A minibinder for a Marinobacter helix-turn-helix regulator

A glutamate on the target stands out, because it makes the only salt bridge in a largely nonpolar interface. The target is a helix-turn-helix transcriptional regulator from Marinobacter, or possibly one domain of it, and the binder is an 88-residue helical miniprotein. Every structure and binding effect here is a computed estimate that experiments would still have to confirm.

Target sequence: MKERIQLGHLSEASGVSKRTLGYLFLHTYGITPMAFLKRERLRKARMLLQHADPSTTTVTSIARECGFQHMGQFSLDYKRLFGESPSATLHQHPRADRMPDRQ

Starting binder: SDEELRQAEAQIRELRAYMRASRPEDVHRTIAQAGVMILRIAYILIQLPDSPRARRAREEFRRVGREAQADLRRKEEEARRRREEEER

A model of the two together, with the target as the first chain:
């Protein structure tokens, strides 16, 4: 399974110091870069769940596709951010939100 | 995957263009957007398998990241000096 990505990995990959990365996000968003990244992955998971066929798709499969390893933690984080469980999102028909063209 | 690598390459070009078009009076907006772009590109590149193309993209990203960091520092310093001059 993939290692948990840390701030040092992001710093090395980007050539931007850890101090600067922290500053960019705390200055603007009041959260850490790692917390912001997790929220982005949760948003992607929600989009996939909203457009998935519940008869052929599981919550676990989508969570793993978005890089989440621990389903209990994924579900808690997801519900905290969106106010409903991932299973509830999967088993609702597509909402009124316009679906983008095929990706 | 090859799609993810192409996406990263395109986003690196977008970051460079964005930084070049940004102005000091917009520094707070620039910090927010550059931070997001840098984080997303890094996340993609860290996870890609090693290849000659991926190594080239990683090297380019580091160069662009260092340039963006230096540019943000210059813009912040300029914005700070303007505020101090206005307050005197």
């Amino acid at each position: 399974m993939k290692e948990r990505i840390q701030l040092g990995h992001l710093s090395e990959a980007s050539g931007v110091s850890k101090r600067t990365l922290g500053y960019l996000f705390l200055h603007t968003y009041g959260i850490t870069p790692m917390a912001f990244l997790k929220r982005e992955r949760l948003r992607k998971a929600r989009m996939l769940l909203q457009h998935a066929d519940p008869s052929t798709t599981t919550v676990t499969s989508i969570a793993r596709e978005c890089g989440f390893q621990h389903m209990g933690q994924f579900s808690l984080d997801y519900k905290r951010l969106f106010g409903e469980s991932p299973s509830a999102t999967l088993h609702q028909h597509p909402r009124a939100d316009r679906m983008p063209d095929r990706q | 995957s090859d799609e993810e690598l192409r996406q990263a390459e395109a986003q690196i070009r977008e970051l460079r263009a964005y930084m070049r078009a940004s102005r000091p009076e917009d520094v707070h907006r620039t910090i927010a957007q550059a931070g997001v772009m840098i984080l997303r590109i890094a996340y993609i590149l860290i996870q890609l398998p090693d290849s000659p193309r991926a190594r080239r993209a990683r090297e380019e990203f580091r160069r662009v990241g260092r340039e963006a960091q230096a540019d943000l520092r210059r813009k912040e310093e300029e914005a700070r000096r303007r505020r101090e001059e206005e307050e005197r």

The glutamate is the target's Glu40, and it pairs with the binder's Arg40. The binder's second helix lies across hydrophobic and aromatic target residues, while its third helix adds hydrogen bonds. Each variant makes one edit to the baseline, meaning the best design so far, and is compared with it.

1. Q: The binder's Glu76, in the third helix, rests against the target's Tyr23 and hydrogen-bonds to it. Is lysine in place of Glu76 likely to strengthen binding? A: No, it is probably neutral, and the baseline stays. Lysine keeps both contacts, while elsewhere the binder's Arg40 no longer sits close to the target's like-charged Arg43. A tyrosine hydroxyl can donate or accept a hydrogen bond, which may explain why either charge serves.

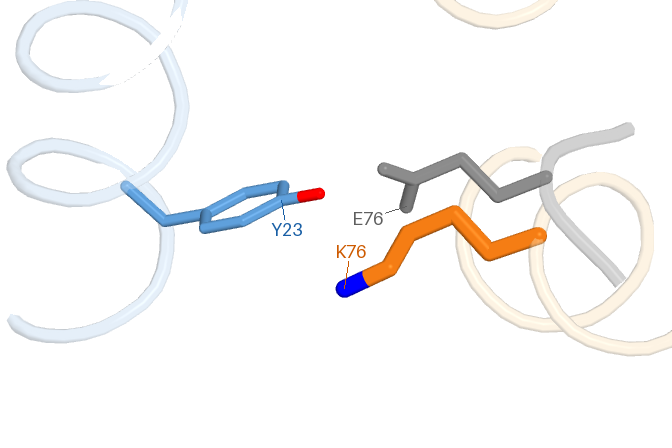
Lysine in place of Glu76 beside the target's Tyr23, with the old side chain gray, the new one orange and the target blue. Dashes in these pictures mark polar contacts in a single prediction; a bond that most other predictions lack is treated as absent in the text.

2. Q: The binder's Arg58, in the third helix, only grazes the target's Ala13. In a word or two, what follows for binding from isoleucine in place of Arg58? A: Steep decline, as predicted. The variant cannot be placed reliably on the target, and it is dropped. So faint a contact does not explain the loss, though arginine may support the binder's own structure.

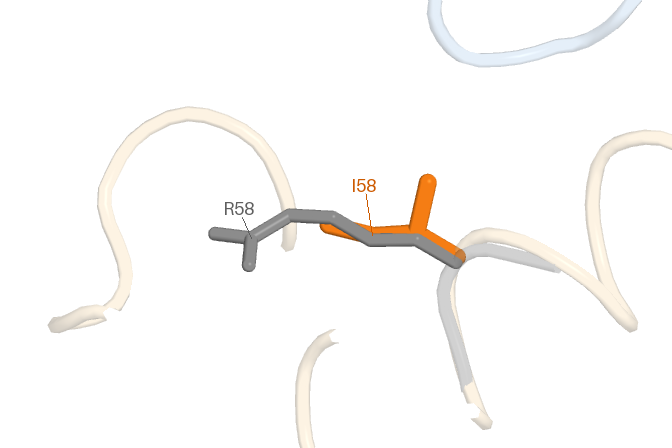
Isoleucine in place of Arg58, laid onto the earlier design's pose, with no target residue near enough to draw.

3. Q: The binder's His28, in the second helix, brushes the target's His27 and Thr28. If we introduce tyrosine in place of His28, what happens to binding? A: Predicted binding stays put, as does the baseline. Tyrosine skims the target's Tyr23 and His27. The position seems too peripheral for a larger ring to bury much surface.

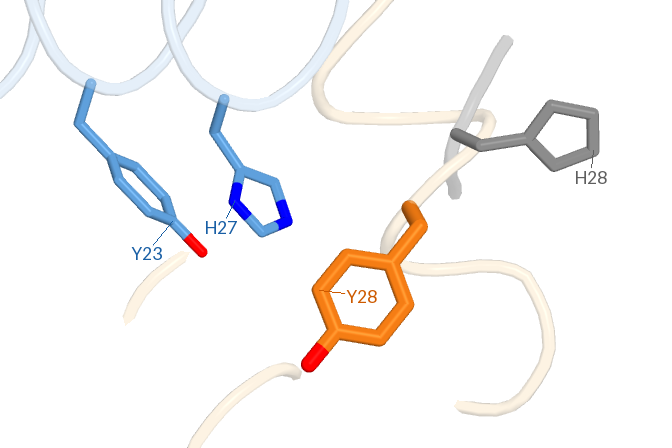
Tyrosine in place of His28, near the target's Tyr23 and His27.

4. Q: The binder's Val36, in the second helix, nestles against the target's Tyr29 and Phe36. Does leucine in place of Val36 reduce binding? A: Yes, predicted binding falls, and the edit is discarded. No dependable bound arrangement emerges. Both side chains are hydrophobic, so shape is the likely issue: leucine reaches farther and may crowd the aromatic rings.

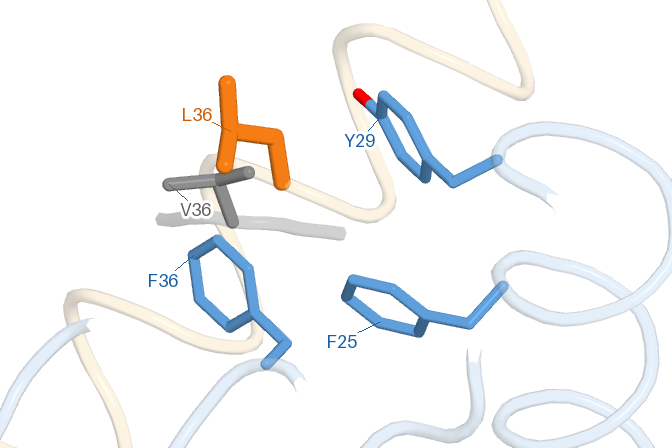
Leucine in place of Val36, with the target's Phe25, Tyr29 and Phe36.

5. Q: Return to the binder's Arg58 and its glancing contact with the target's Ala13. Does aspartate in place of Arg58 give a stronger binder, a weaker binder or no change? A: A much weaker binder is predicted, and arginine stays. Again the docking is uncertain. Since both a hydrophobic and an acidic replacement fare badly, arginine's length or positive charge may matter, although target contacts do not show how.

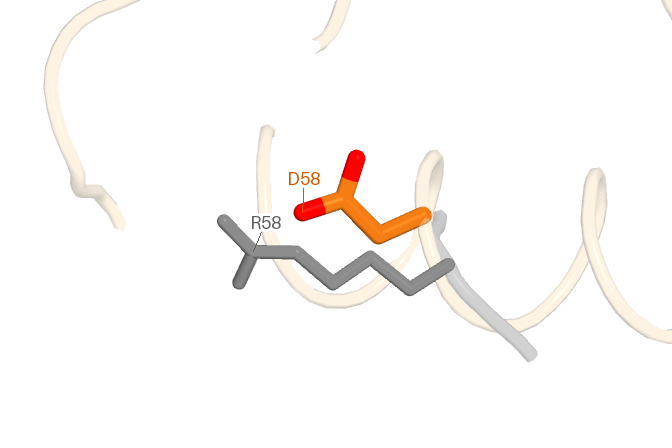
Aspartate in place of Arg58, with no target residue within drawing range.

6. Q: The binder's Ala32, in the second helix, sits against the target's Thr28 and Tyr29. What does isoleucine in place of Ala32 do to binding? A: It severely impairs predicted binding and is rejected. The model finds no trustworthy position for the binder. Alanine's lone methyl lets a helix approach closely, and a bulky branched side chain probably holds the surfaces apart.

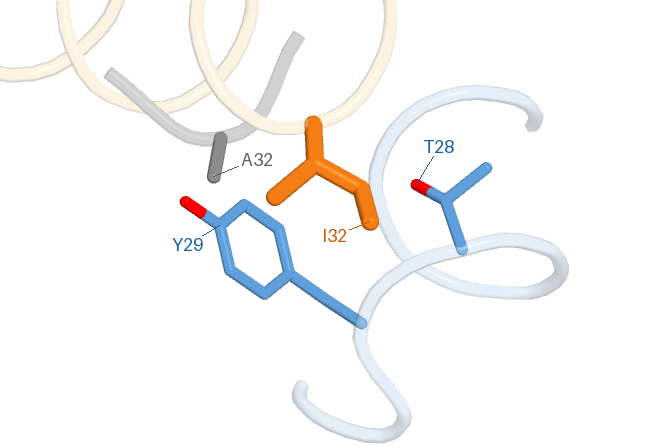
Isoleucine in place of Ala32, beside the target's Thr28 and Tyr29.

7. Q: The binder's Ile44, in the second helix, makes no lasting contact with the target. Is glycine in place of Ile44 likely to strengthen binding? A: Yes, the predicted gain is large, and this variant becomes the baseline. Glycine makes no lasting contact either. Elsewhere, the binder's Ala32 stops packing against the target's Tyr29, and the binder's Arg40 is no longer near the target's Arg43. Easing that repulsion might help, but it also eased with lysine at position 76, to no benefit. Glycine usually destabilizes helices, and the contacts leave this gain unexplained.

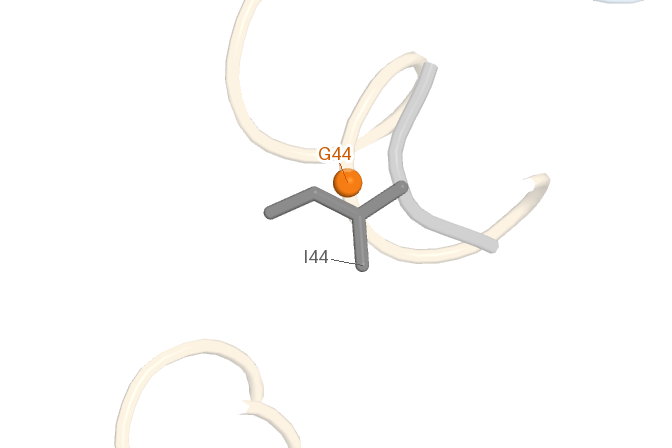
Glycine in place of Ile44, with no target residue close enough to show.

8. Q: The binder's Ile38, in the second helix, leans on the target's Val16, a loop residue. In brief, what is the binding consequence of phenylalanine in place of Ile38? A: Sharp decline, by prediction, so isoleucine remains. The complex can no longer be modelled with confidence. A broad, rigid ring probably needs more room than this spot offers.

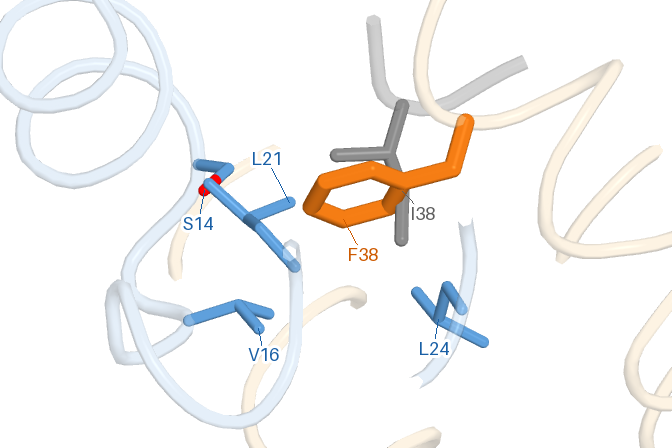
Phenylalanine in place of Ile38, among the target's Ser14, Val16, Leu21 and Leu24.

9. Q: The binder's Leu39, midway along the second helix, fits among the target's Leu10, Phe25, Pro33, Phe36 and Leu37. Suppose we introduce isoleucine in place of Leu39: what happens to binding? A: Predicted binding decreases greatly, and the baseline stands. Of those partners, isoleucine keeps only Phe25 and Phe36. The binder also loses the backbone hydrogen bond from its Ala32 to the target's Tyr29 and the contact from its Tyr43 to the target's Arg41, though its Arg62 now meets the target's Ser14 and Gly15. Isoleucine branches nearer the backbone, so it probably fits this pocket poorly despite having the same atoms.

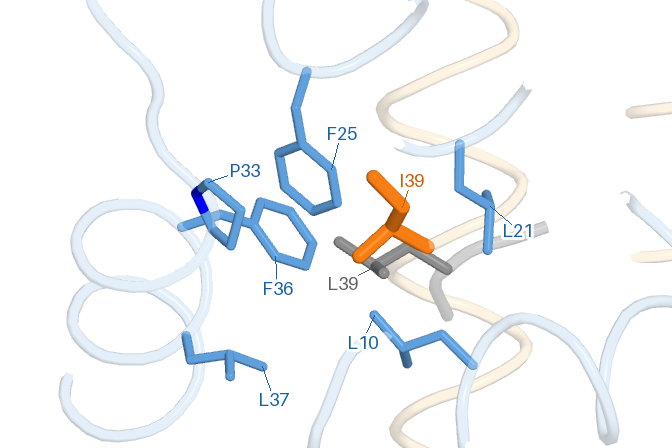
Isoleucine in place of Leu39, with the target's Leu10, Leu21, Phe25, Pro33, Phe36 and Leu37.

10. Q: The binder's Arg73, in the third helix, lightly meets the target's Thr20. Does glutamine in place of Arg73 reduce binding? A: No, predicted binding holds, and the baseline is unchanged. Glutamine has no persistent target contact, which suggests that arginine's touch and charge contribute little here.

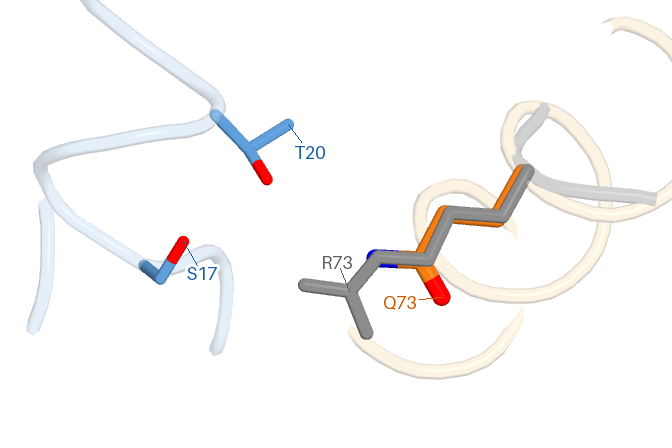
Glutamine in place of Arg73, near the target's Ser17 and Thr20.

11. Q: Consider the binder's Leu39 again, surrounded by the target's Leu10, Phe25, Pro33, Phe36 and Leu37. Where does phenylalanine in place of Leu39 belong: stronger binder, weaker binder or no change? A: Weaker binder, by a wide predicted margin, so leucine is retained. No convincing bound structure results. The ring may overfill the pocket, and together with the isoleucine result this suggests a need for leucine's particular shape.

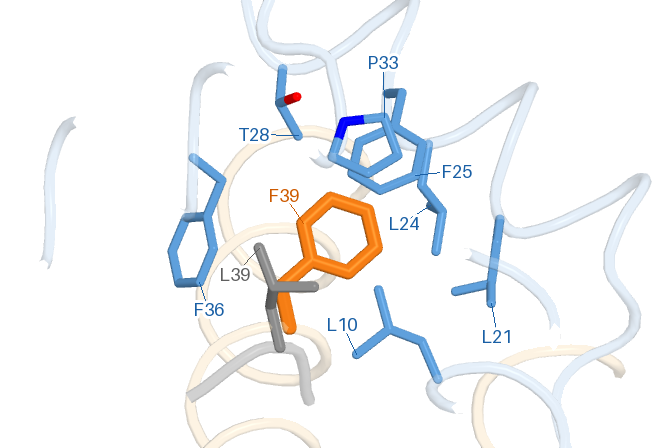
Phenylalanine in place of Leu39, amid target residues including Leu10, Phe25, Pro33 and Phe36.

12. Q: The binder's Tyr43, in the second helix, lies against the target's Ile5, Leu37 and Arg41. How does leucine in place of Tyr43 affect binding? A: It strongly impairs predicted binding and is set aside. Leucine keeps Ile5 and Leu37 but misses Arg41. The binder's Ile38, Leu39 and Ile46 also lose the target's Val16, Pro33 and Leu10, respectively, while the binder's Arg62 picks up the target's Gly15. Tyrosine's long, flat side chain probably helps seat the whole helix.

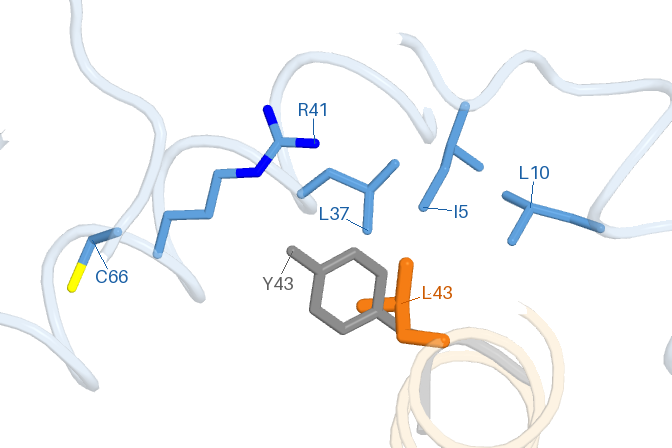
Leucine in place of Tyr43, with the target's Ile5, Leu10, Leu37, Arg41 and Cys66.

13. Q: The binder's Ile31, early in the second helix, contacts the target's Leu24 and His27. Is glutamine in place of Ile31 likely to strengthen binding? A: Yes, likely, and it joins Gly44 in the baseline. Glutamine keeps Leu24 and gives up His27, so added contacts do not explain the gain. Perhaps this edge suits an uncharged side chain whose stem covers the leucine while its amide faces water.

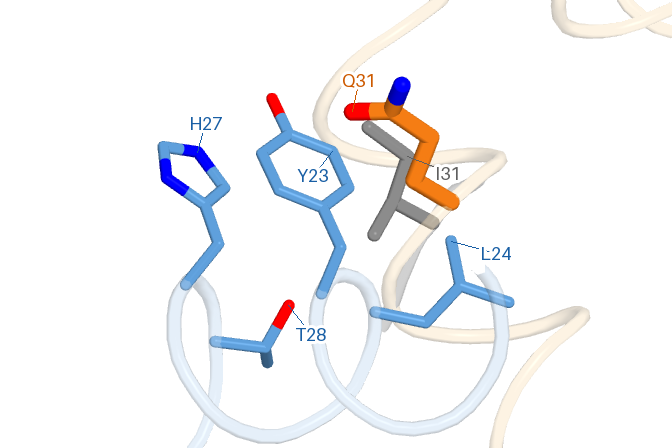
Glutamine in place of Ile31, beside the target's Tyr23, Leu24, His27 and Thr28.

14. Q: The binder's Val27, near the start of the second helix, has no regular contact with the target. What is the binding consequence of isoleucine in place of Val27? A: Improvement, according to the prediction, and the edit is carried forward. Isoleucine also stays clear of the target, but the binder's Ala32 packs against the target's Tyr29 again. The extra carbon may improve packing within the binder and so adjust the helix.

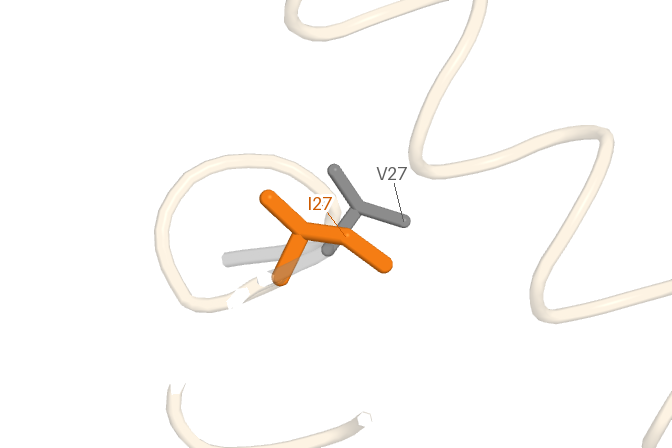
Isoleucine in place of Val27, with no target residue near enough to appear.

15. Q: The binder's Tyr43 still spans the target's Ile5, Leu37 and Arg41. What happens to binding if we introduce serine in place of Tyr43? A: Predicted binding decreases drastically, and tyrosine stays. The binder's placement becomes doubtful. Serine offers a hydroxyl without the ring, and leucine offered hydrophobic bulk without the reach, so tyrosine's large aromatic surface appears to matter.

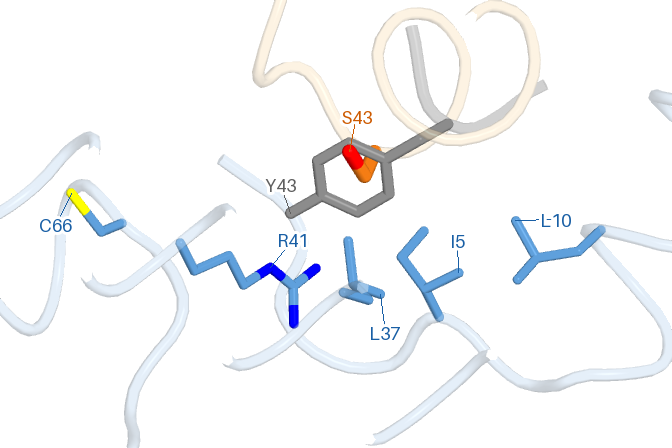
Serine in place of Tyr43, with the target's Ile5, Leu10, Leu37, Arg41 and Cys66.

16. Q: The binder's His28 remains at the fringe of the target's His27 and Thr28. Does aspartate in place of His28 reduce binding? A: No, binding is expected to hold, and the baseline keeps histidine. Aspartate makes the same faint contacts. With both an aromatic and an acidic replacement tolerated, this position is probably mostly exposed to water.

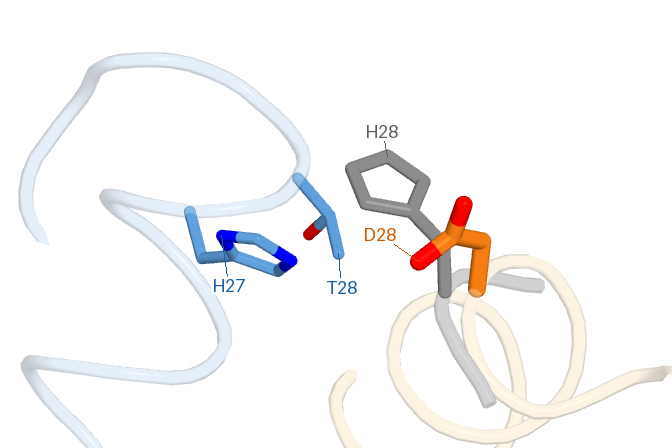
Aspartate in place of His28, near the target's His27 and Thr28.

17. Q: The binder's Gln31 rests on the target's Leu24. Does lysine in place of Gln31 make a stronger binder, a weaker binder or no change? A: A weaker binder is predicted, so glutamine stays. Lysine keeps Leu24 and adds both packing and a hydrogen bond with the target's Tyr23. Those contacts do not account for the decline, but partly burying a charge may cost more than they repay.

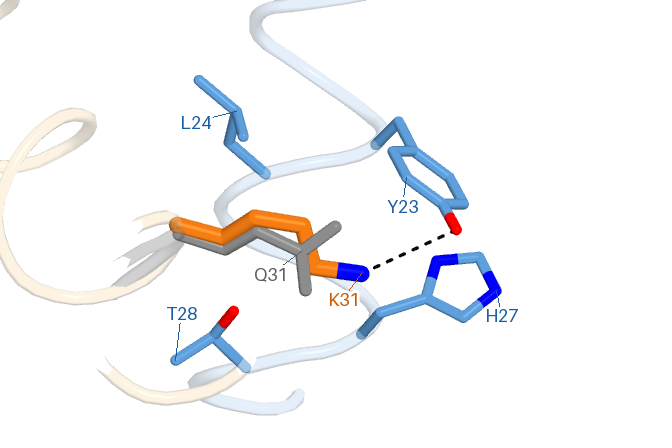
Lysine in place of Gln31, beside the target's Tyr23, Leu24, His27 and Thr28.

The best design is variant 14, which carries isoleucine in place of Val27, glutamine in place of Ile31 and glycine in place of Ile44. It is predicted to bind far better than the start, and its interface is modelled with confidence.

Final binder: SDEELRQAEAQIRELRAYMRASRPEDIHRTQAQAGVMILRIAYGLIQLPDSPRARRAREEFRRVGREAQADLRRKEEEARRRREEEER

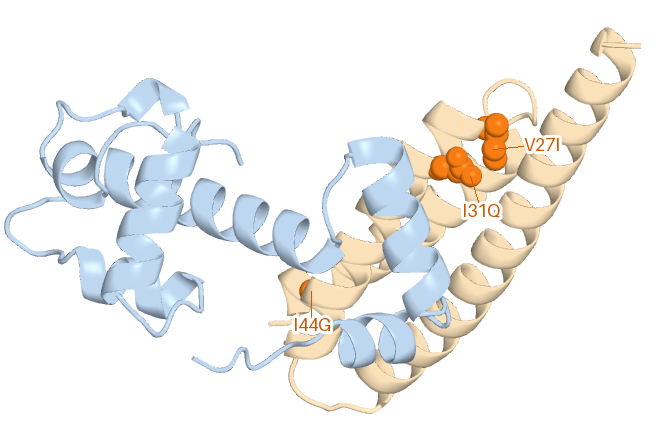
The final complex, with the target pale blue, the binder pale orange and the side chains that differ from the start as orange spheres.

What does this target want? The predictions favor a closely fitted second helix on the binder: small Ala32 against the target's Thr28 and Tyr29, compact Val36 among its aromatic rings, Ile38 on its Val16, Leu39 among its Leu10, Phe25 and Pro33, and aromatic Tyr43 across its Ile5, Leu37 and Arg41. They disfavor extra bulk at binder positions 32, 36, 38 and 39, altered branching at 39, and smaller side chains at 43.

Around that core, the predictions favor the binder's neutral, polar Gln31 over isoleucine or lysine, along with Ile27, Gly44 and Arg58, which make little or no target contact. Binder positions 28, 73 and 76 tolerate the replacements tried. The final model also has the binder's Ile46 against the target's Ile5, His9, Leu10 and Ala13, the binder's Gln69 hydrogen-bonded to the target's Ser17 and Thr20, and the binder's Arg40 paired with the target's Glu40, though no variant tests those positions.